# Reading a nanobody interface on a DUF465 protein

The target is a DUF465 domain-containing protein from a Gammaproteobacteria bacterium: MSKAKPDPIHHRIRHLVSRFPDREEIIRKLHVTNVNFEALCDRYHQVSEEIEGLHRQGGAAVEDIDALKHRRAALEEELMGMMSAGTRI

The starting binder is a nanobody (VHH) of 117 residues: QVQLAESGGGLVQPGGSLRLSCSASGGIFRIVLMGWYRQAPGKQRELVASIGGSPSGSTNYADSVKGRFTISRDNVEKRVYLEMNNLKPEDTAVYYCNAENSGGQYWGQGTQVTVSS

The predicted pose of the binder on its target:
């Protein structure tokens, strides 16, 4: 087993990277260089964790999950816009 | 820091209509979502409607208000509206405006809506 490499933001961006696997490089760059992007990523992570938590519990109200999904979609749309601007070199 | 101001609440008879308005001011980051929540005595605060900040403006509604309530926005004035039609006594609550940006969620002070004969 090779030695573990430092990756202090892996957990914080894992949902976004899972959603956009071909954009990990720009996600990591913006996370370090843009405080607004970092904050939106953390909120996206939090909302994604809340959705997963409600799914694991079972019996969660559909409206509660739908509200969280709508909130996640709004955050995602903003993050996509920031990623697109950053990839256009 | 985003500041939210609600207006348009009041007393109305069942079957009546009201229009709530919420204006956003302050803050330096773009608002990504705005909406309305409500809280009746003894109940938890619940989502009523929300609308995305992007040009697509996708909406979400609680099942209890679908077909009766409409959320809309005016991006030029940074306002959202809730048109409330065919009001029922069970719609009685304090209605709160909510907004979200990268800095967090922000809440207005609330406006009372009372539906009673």

The site is helical. On the target, Arg43 and Arg71 supply positive charge, and Glu63, Glu77 and Glu78 negative charge. Asn36 and His70 offer hydrogen bonds, while Leu40, Ala67 and Ala74 offer nonpolar surface. The binder meets them with its three CDR loops and part of its framework.

Numbering is sequential along each chain and follows no antibody scheme. All structures and binding changes here come from computation, with nothing measured in the lab. Each candidate makes one swap in the template, the best design so far, and is compared with it.

## 1. S102F

Ser102, in the binder's CDR3, hydrogen-bonds to target Asn36 and rests against Leu40. The computed result for S102F is weaker binding.

The ring lies against target Asn36, Leu40, Glu78 and Met82, and the backbone bonds to Arg43. However, the bond to Asn36 goes, as does binder Glu100's packing against Arg43. The added surface apparently does not repay these losses.

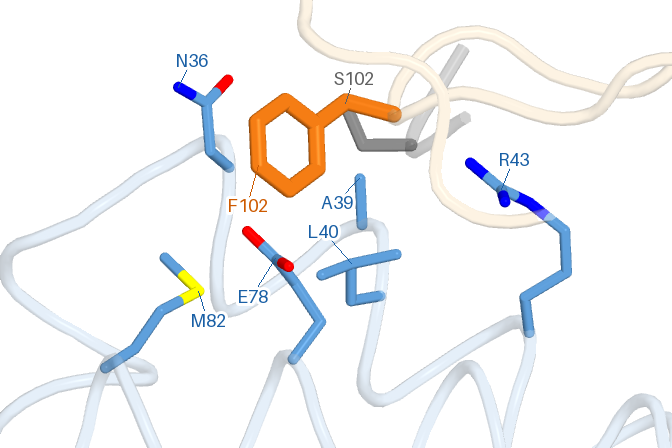
S102F among target Asn36, Leu40, Arg43, Glu78 and Met82, with the old side chain gray, the new one orange and target residues blue. In every panel, a dashed line is a polar contact in that particular model; the description keeps to bonds found in a majority of the models.

## 2. N101F

Asn101, also in CDR3, only grazes target Leu40 and Arg43. If N101F is applied, binding is predicted to fall sharply.

No reliable bound arrangement emerges, so there are no new contacts to read. Asparagine may matter more for the loop's shape than for what it touches.

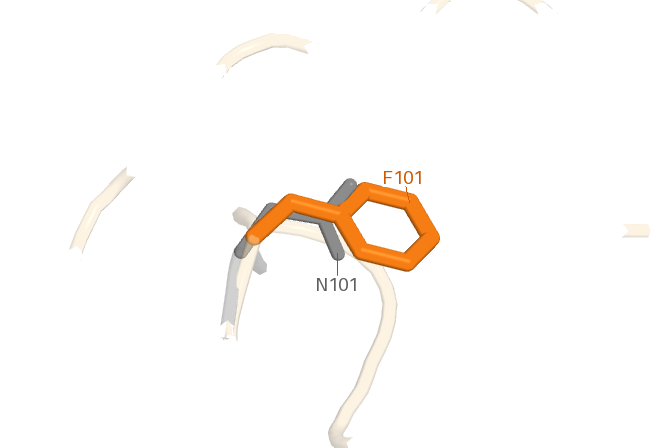
N101F, with no target residue near enough to be drawn.

## 3. S54G

Ser54, in CDR2, lies against target Glu77 and hydrogen-bonds to it. S54G is predicted to be an affinity-enhancing change, and this candidate becomes the template.

Glycine hardly reaches Glu77, but CDR1 gains packing: binder Arg30 against target Glu78, and binder Val32 against target Ala74 and Leu75. Binder Glu100 stops packing against target Arg43, though their salt bridge remains. Glycine's backbone freedom may let the neighboring loop settle closer to the helix.

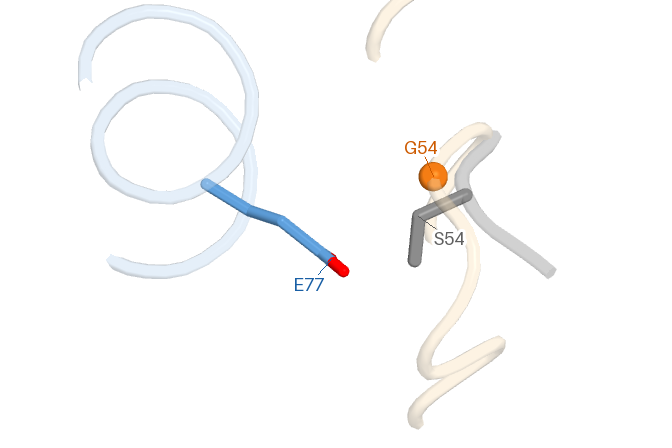
S54G beside target Glu77.

## 4. S102I

In the new template, binder Ser102 sits against target Asn36 and Leu40, hydrogen-bonds to Asn36, and makes a backbone hydrogen bond to Arg43. Following S102I, the modelled complex shows impaired binding.

Isoleucine keeps the packing and the backbone bond, but has no hydroxyl for Asn36. Binder Arg30 also loses its packing against target Glu78. A branched hydrocarbon seems a poor match for this partly polar spot.

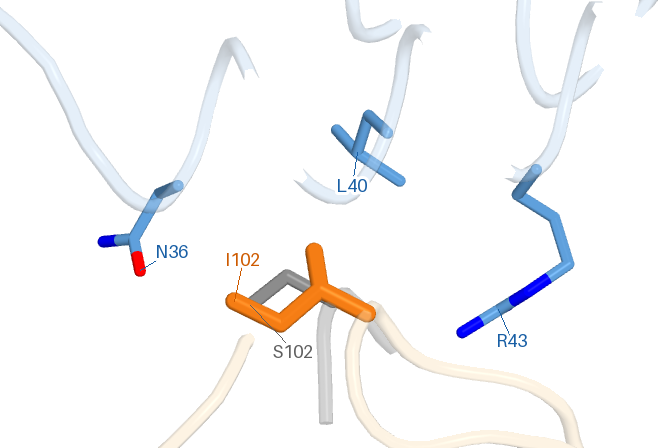
S102I with target Asn36, Leu40 and Arg43.

## 5. S58T

Ser58, in CDR2, hydrogen-bonds to target His70 through both backbone and side chain. The computed result for S58T is essentially unaltered binding, and the template keeps serine.

Threonine makes the same bonds. It preserves the hydroxyl, and its extra methyl group appears to matter little.

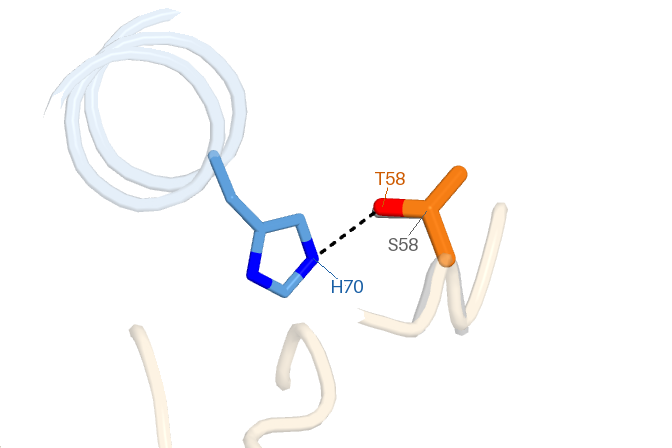
S58T beside target His70.

## 6. F29W

Phe29, in CDR1, leans on target Asn36. If F29W is applied, predicted binding stays about flat, so the swap is not carried forward.

Tryptophan leans on the same residue and finds no additional partner. Either aromatic side chain seems able to cover Asn36.

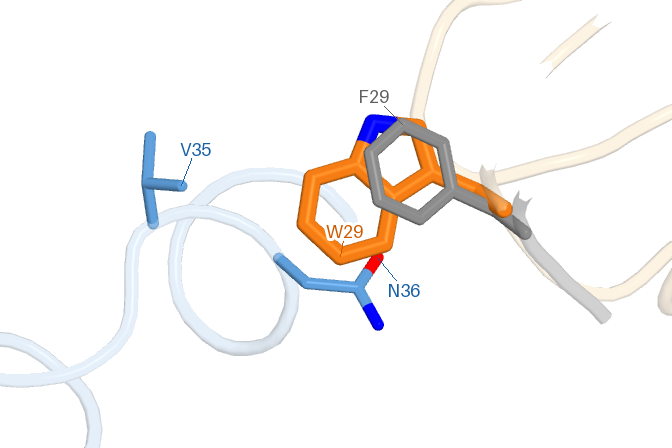
F29W near target Val35 and Asn36.

## 7. E100R

Glu100, in CDR3, forms salt bridges with target Arg43 and Arg71 and lies along Arg71. E100R is predicted to be a strongly affinity-reducing change.

The binder can no longer be placed with confidence. The likely cause is charge reversal, which puts a positive side chain where the target's arginines had a negative partner.

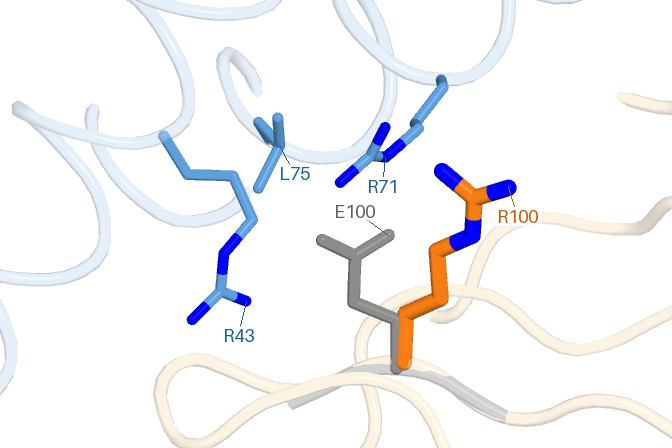
E100R laid onto the template's pose, with target Arg43, Arg71 and Leu75.

## 8. E100D

This swap shortens binder Glu100, the partner of target Arg43 and Arg71, by one methylene group. Following E100D, the complex shows poorer predicted binding.

Aspartate keeps the salt bridges and the packing, and binder Tyr37 and Gln105 gain hydrogen bonds to Arg71. But binder Ser102 loses its packing against target Asn36 and its backbone bond to Arg43. At target Glu63, binder Asp63 loses packing and binder Glu46 brings a like charge close. The shorter acid may reach its partners only at a cost to the surrounding fit.

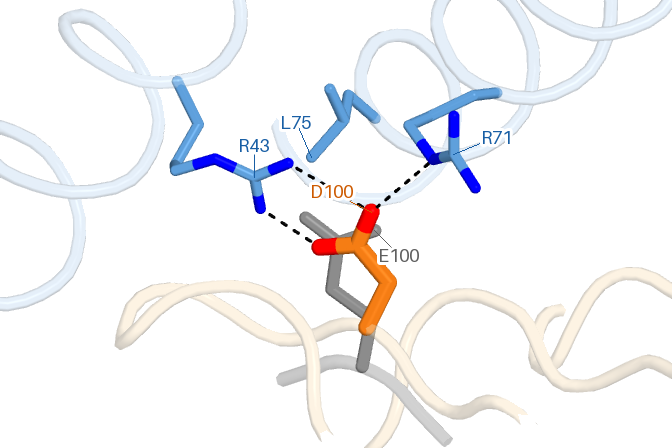
E100D with target Arg43, Arg71 and Leu75.

## 9. S102R

Here a long, positive side chain replaces binder Ser102, which contacts target Asn36, Leu40 and Arg43. The computed result for S102R is much weaker binding.

Arginine still hydrogen-bonds to Asn36 and lies against target Asn36, Ala39 and Leu40, but the binder shifts. Its Phe29, Val32 and Asp63 lose their packing against target Asn36, Glu78 and Glu63, respectively. Bulk, perhaps with repulsion from Arg43, probably forces the move.

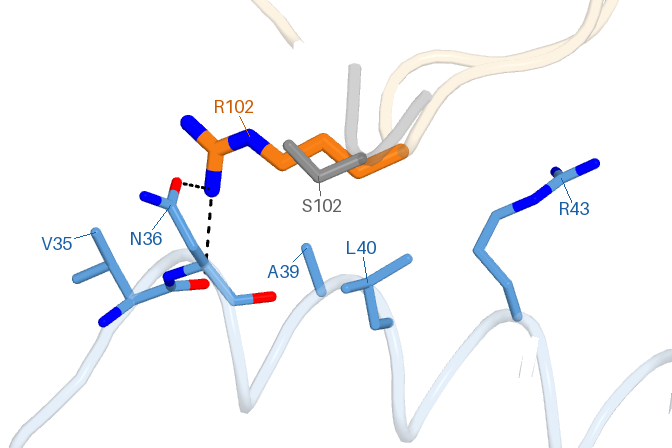
S102R among target Val35, Asn36, Ala39, Leu40 and Arg43.

## 10. S102H

Histidine puts a polar ring where the hydroxyl of binder Ser102 bonds to target Asn36. If S102H is applied, binding is expected to go down.

The packing and the backbone bond to target Arg43 survive, but the side chain now bonds to target Glu78 instead of Asn36. That new bond apparently cannot make up for losing serine's compact fit.

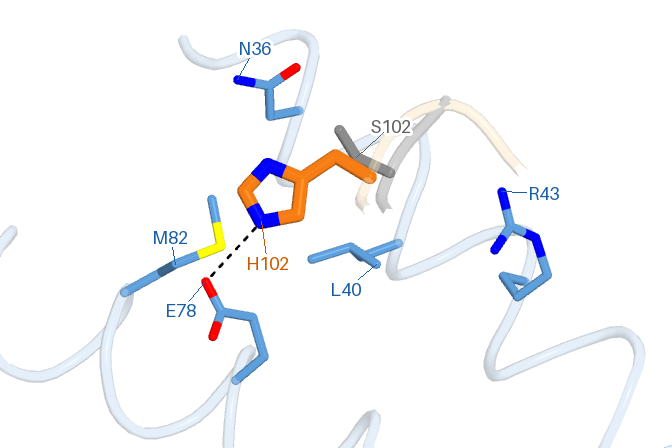
S102H among target Asn36, Leu40, Arg43, Glu78 and Met82.

## 11. S102N

Asparagine offers an amide in place of binder Ser102's hydroxyl, next to target Asn36 and Leu40. S102N is modelled as an affinity-reducing change.

The bond to Asn36 remains, with packing now against target Ala39 and Leu40. Binder residues 101 and 102 lose their backbone bonds to target Arg43. Among other changes, binder Val32 loses its packing against target Ala74, while binder Gln105 settles against target Arg71. Bonding to Asn36 is evidently not enough, and even modest extra bulk may disturb the loop.

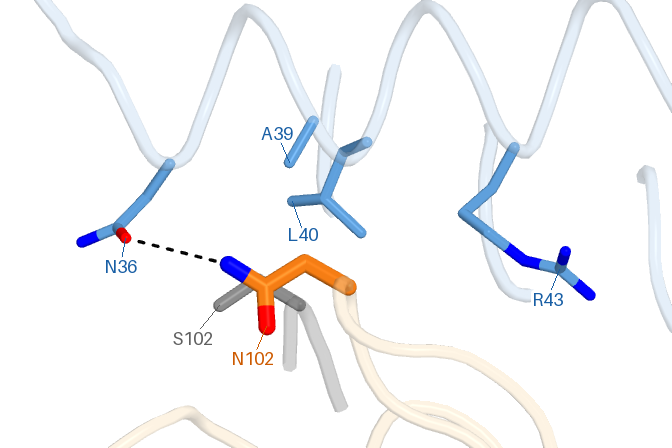
S102N with target Asn36, Ala39, Leu40 and Arg43.

## 12. N101E

In this template, binder Asn101 makes a backbone hydrogen bond to target Arg43. Following N101E, the modelled complex shows severely impaired binding.

Glutamate keeps that bond and gains no salt bridge, so the contacts do not explain the drop. Since phenylalanine also fares badly here, asparagine may have a structural role within CDR3.

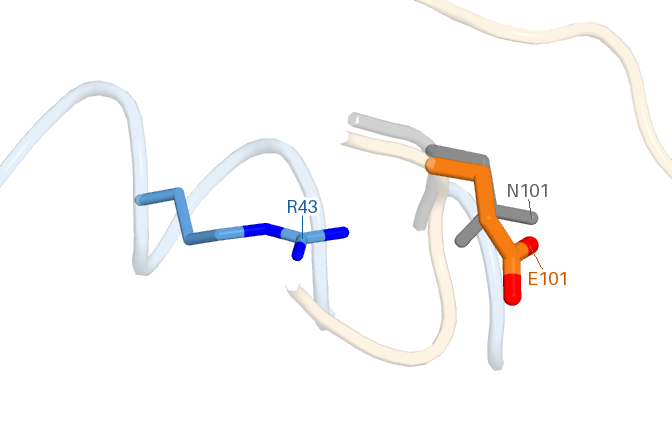
N101E beside target Arg43.

## 13. S102F

Phenylalanine again replaces binder Ser102 at target Asn36, Leu40 and Arg43, this time in the template carrying Gly54. The computed result is weaker binding.

The packing and the backbone bond persist, but the bond to Asn36 is lost, and this time the ring does not pack against target Glu78 or Met82. A setback in both backgrounds suggests a local mismatch.

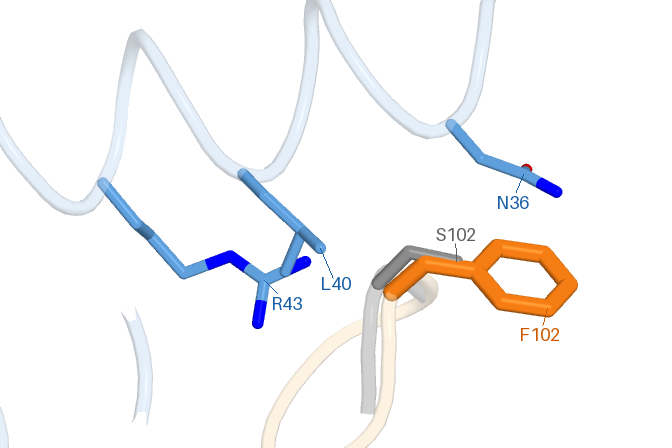
S102F with target Asn36, Leu40 and Arg43.

## 14. G104F

Gly104, in CDR3, makes only glancing contact with target Arg43. If G104F is applied, predicted binding drops steeply.

The candidate has no dependable docked structure. The loop may need a backbone shape that glycine adopts easily, or there may be no room for a ring.

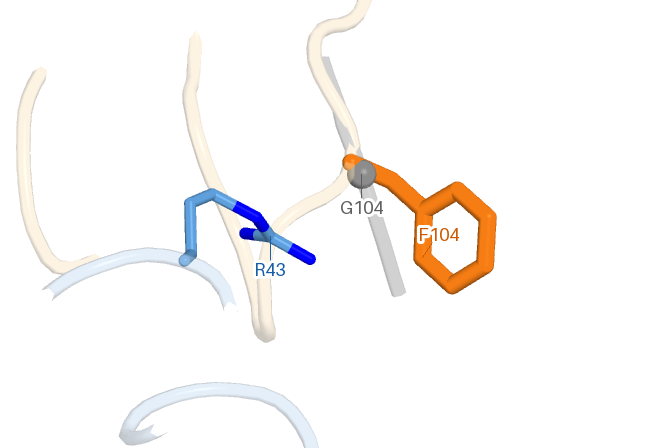
G104F laid onto the template's pose, beside target Arg43.

## 15. S102M

Methionine is a flexible, nonpolar replacement for binder Ser102, which bonds to target Asn36 and Arg43. S102M is predicted to reduce affinity greatly.

It lies against target Asn36 and Leu40 but makes neither hydrogen bond. Losing these polar anchors may explain why it fares worse than isoleucine or phenylalanine, which keep the backbone bond.

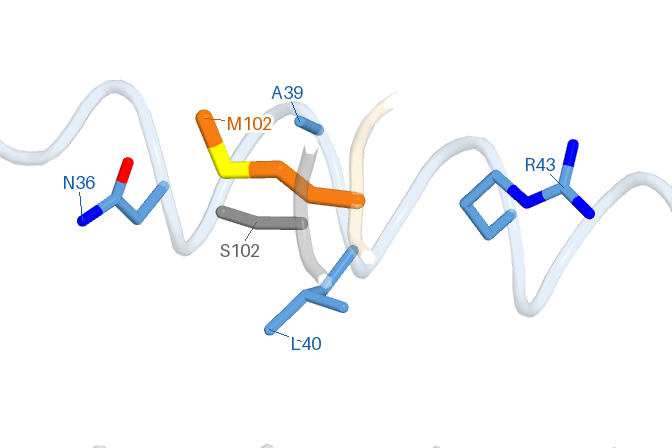
S102M with target Asn36, Ala39, Leu40 and Arg43.

## 16. G52S

Gly52, in CDR2, scarcely reaches target His70 and Ala74. Following G52S, the modelled complex shows roughly unchanged binding, and the template stays as it is.

Serine brushes those residues and target Glu77 without engaging any of them. It is probably too short to bury useful surface.

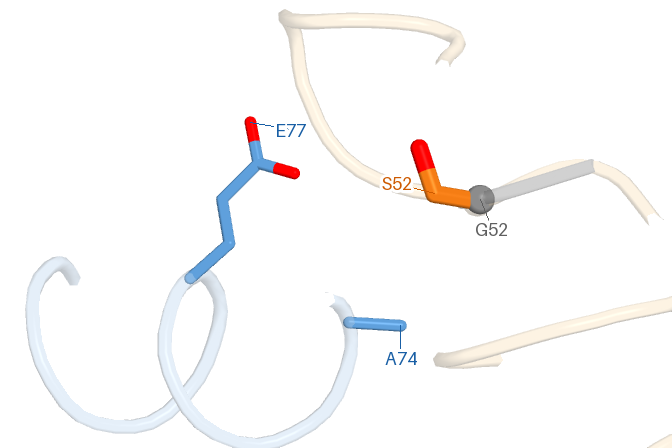
G52S near target Ala74 and Glu77.

## 17. G52I

Isoleucine puts a branched, nonpolar side chain at binder Gly52, which only skims target His70 and Ala74. The computed result for G52I is tighter binding, and this candidate becomes the template.

Ile52 nestles against target His70, Ala73 and Ala74. Alanines leave a low, nonpolar patch on a helix, and isoleucine plausibly fills the space above it. That seems to outweigh several costs: binder Val32 loses its packing against target Leu75, binder Asn101 and Ser102 lose their backbone bonds to target Arg43, and binder Glu46 nears the like-charged target Glu63.

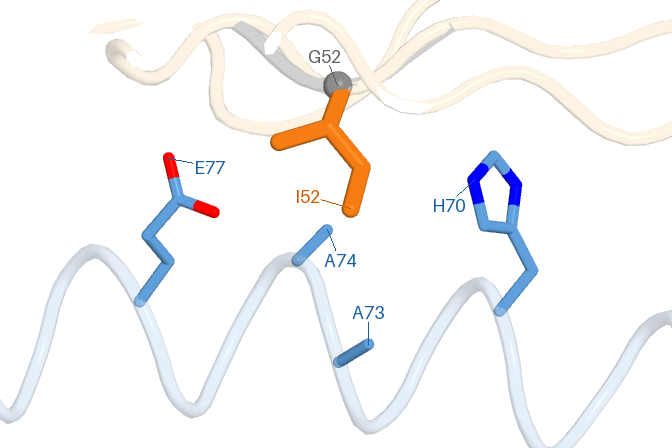
G52I with target His70, Ala73, Ala74 and Glu77.

## 18. S50R

Ser50, in CDR2, hydrogen-bonds to target His70. If S50R is applied, binding is expected to fall a long way.

No trustworthy complex is obtained. Arginine is probably too long for a spot where serine already reaches the target, and it would bring positive charge near target Arg71.

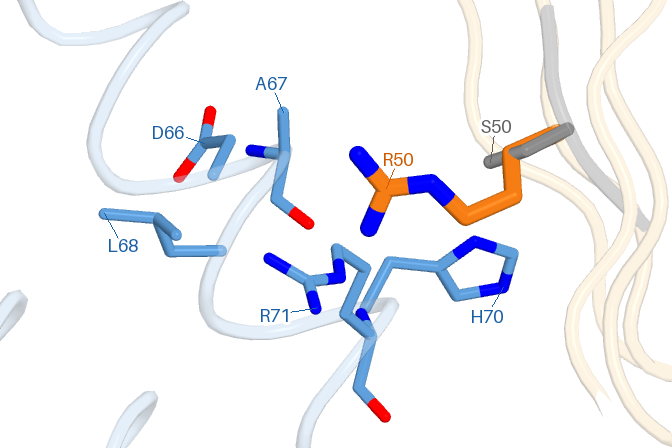
S50R laid onto the template's pose, with target Asp66, Ala67, Leu68, His70 and Arg71.

## 19. Q105W

Gln105, in CDR3, lightly touches target Arg43 and Arg71. Q105W is predicted to be a strongly affinity-reducing change.

The binder's placement becomes too uncertain to assign contacts. One possibility is that the large indole crowds the arginines that pair with binder Glu100.

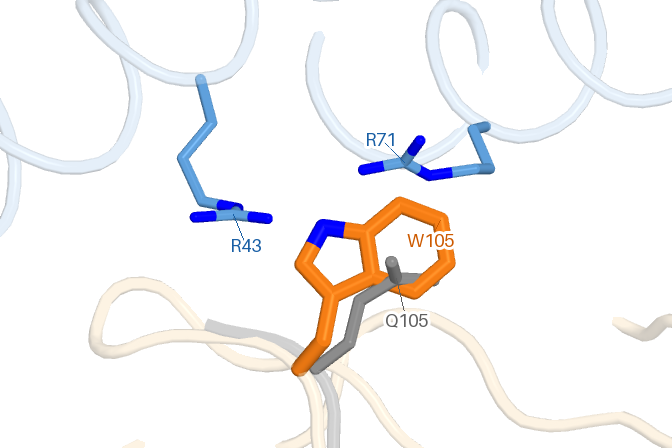
Q105W laid onto the template's pose, with target Arg43 and Arg71.

## The resulting design

The best design carries S54G/G52I: QVQLAESGGGLVQPGGSLRLSCSASGGIFRIVLMGWYRQAPGKQRELVASIIGGPSGSTNYADSVKGRFTISRDNVEKRVYLEMNNLKPEDTAVYYCNAENSGGQYWGQGTQVTVSS

It is predicted to bind far better than the starting nanobody, and its interface is modelled with confidence. Although Ser54 is gone, target Glu77 has a partner in binder Ser56, which hydrogen-bonds to it through backbone and side chain.

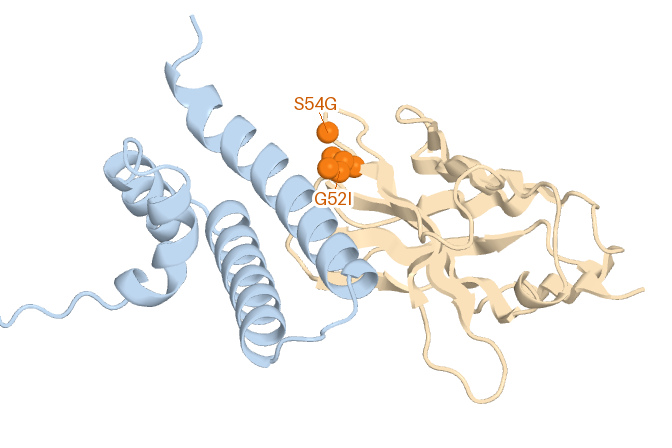
The whole final complex, with the target pale blue, the binder pale orange and the changes S54G/G52I as orange spheres.

## What this target wants from a binder

The predictions favor an acid at binder position 100 to pair with target Arg43 and Arg71, with glutamate's reach preferred to aspartate's. At 102 they favor a small, polar side chain facing target Asn36 and Leu40. Every replacement tried there is larger than serine, and each lowers predicted binding.

In CDR2, they favor a nonpolar side chain such as isoleucine at 52, covering target His70, Ala73 and Ala74, and glycine over serine at 54. Small hydroxyl-bearing residues suit His70: serine at binder position 50, and serine or threonine at 58. In CDR1, phenylalanine or tryptophan serves at 29. Binder Arg30 pairs with target Glu78, and binder Val32 and Leu33 cover the area around target Ala74, though no swap tests these positions.

The predictions disfavor arginine at binder positions 50, 100 and 102, large aromatic rings at 101, 104 and 105, and glutamate at 101. Light contact with the target does not by itself mean there is room to grow: added bulk is favored over the alanine patch, but not at any position tried in CDR3.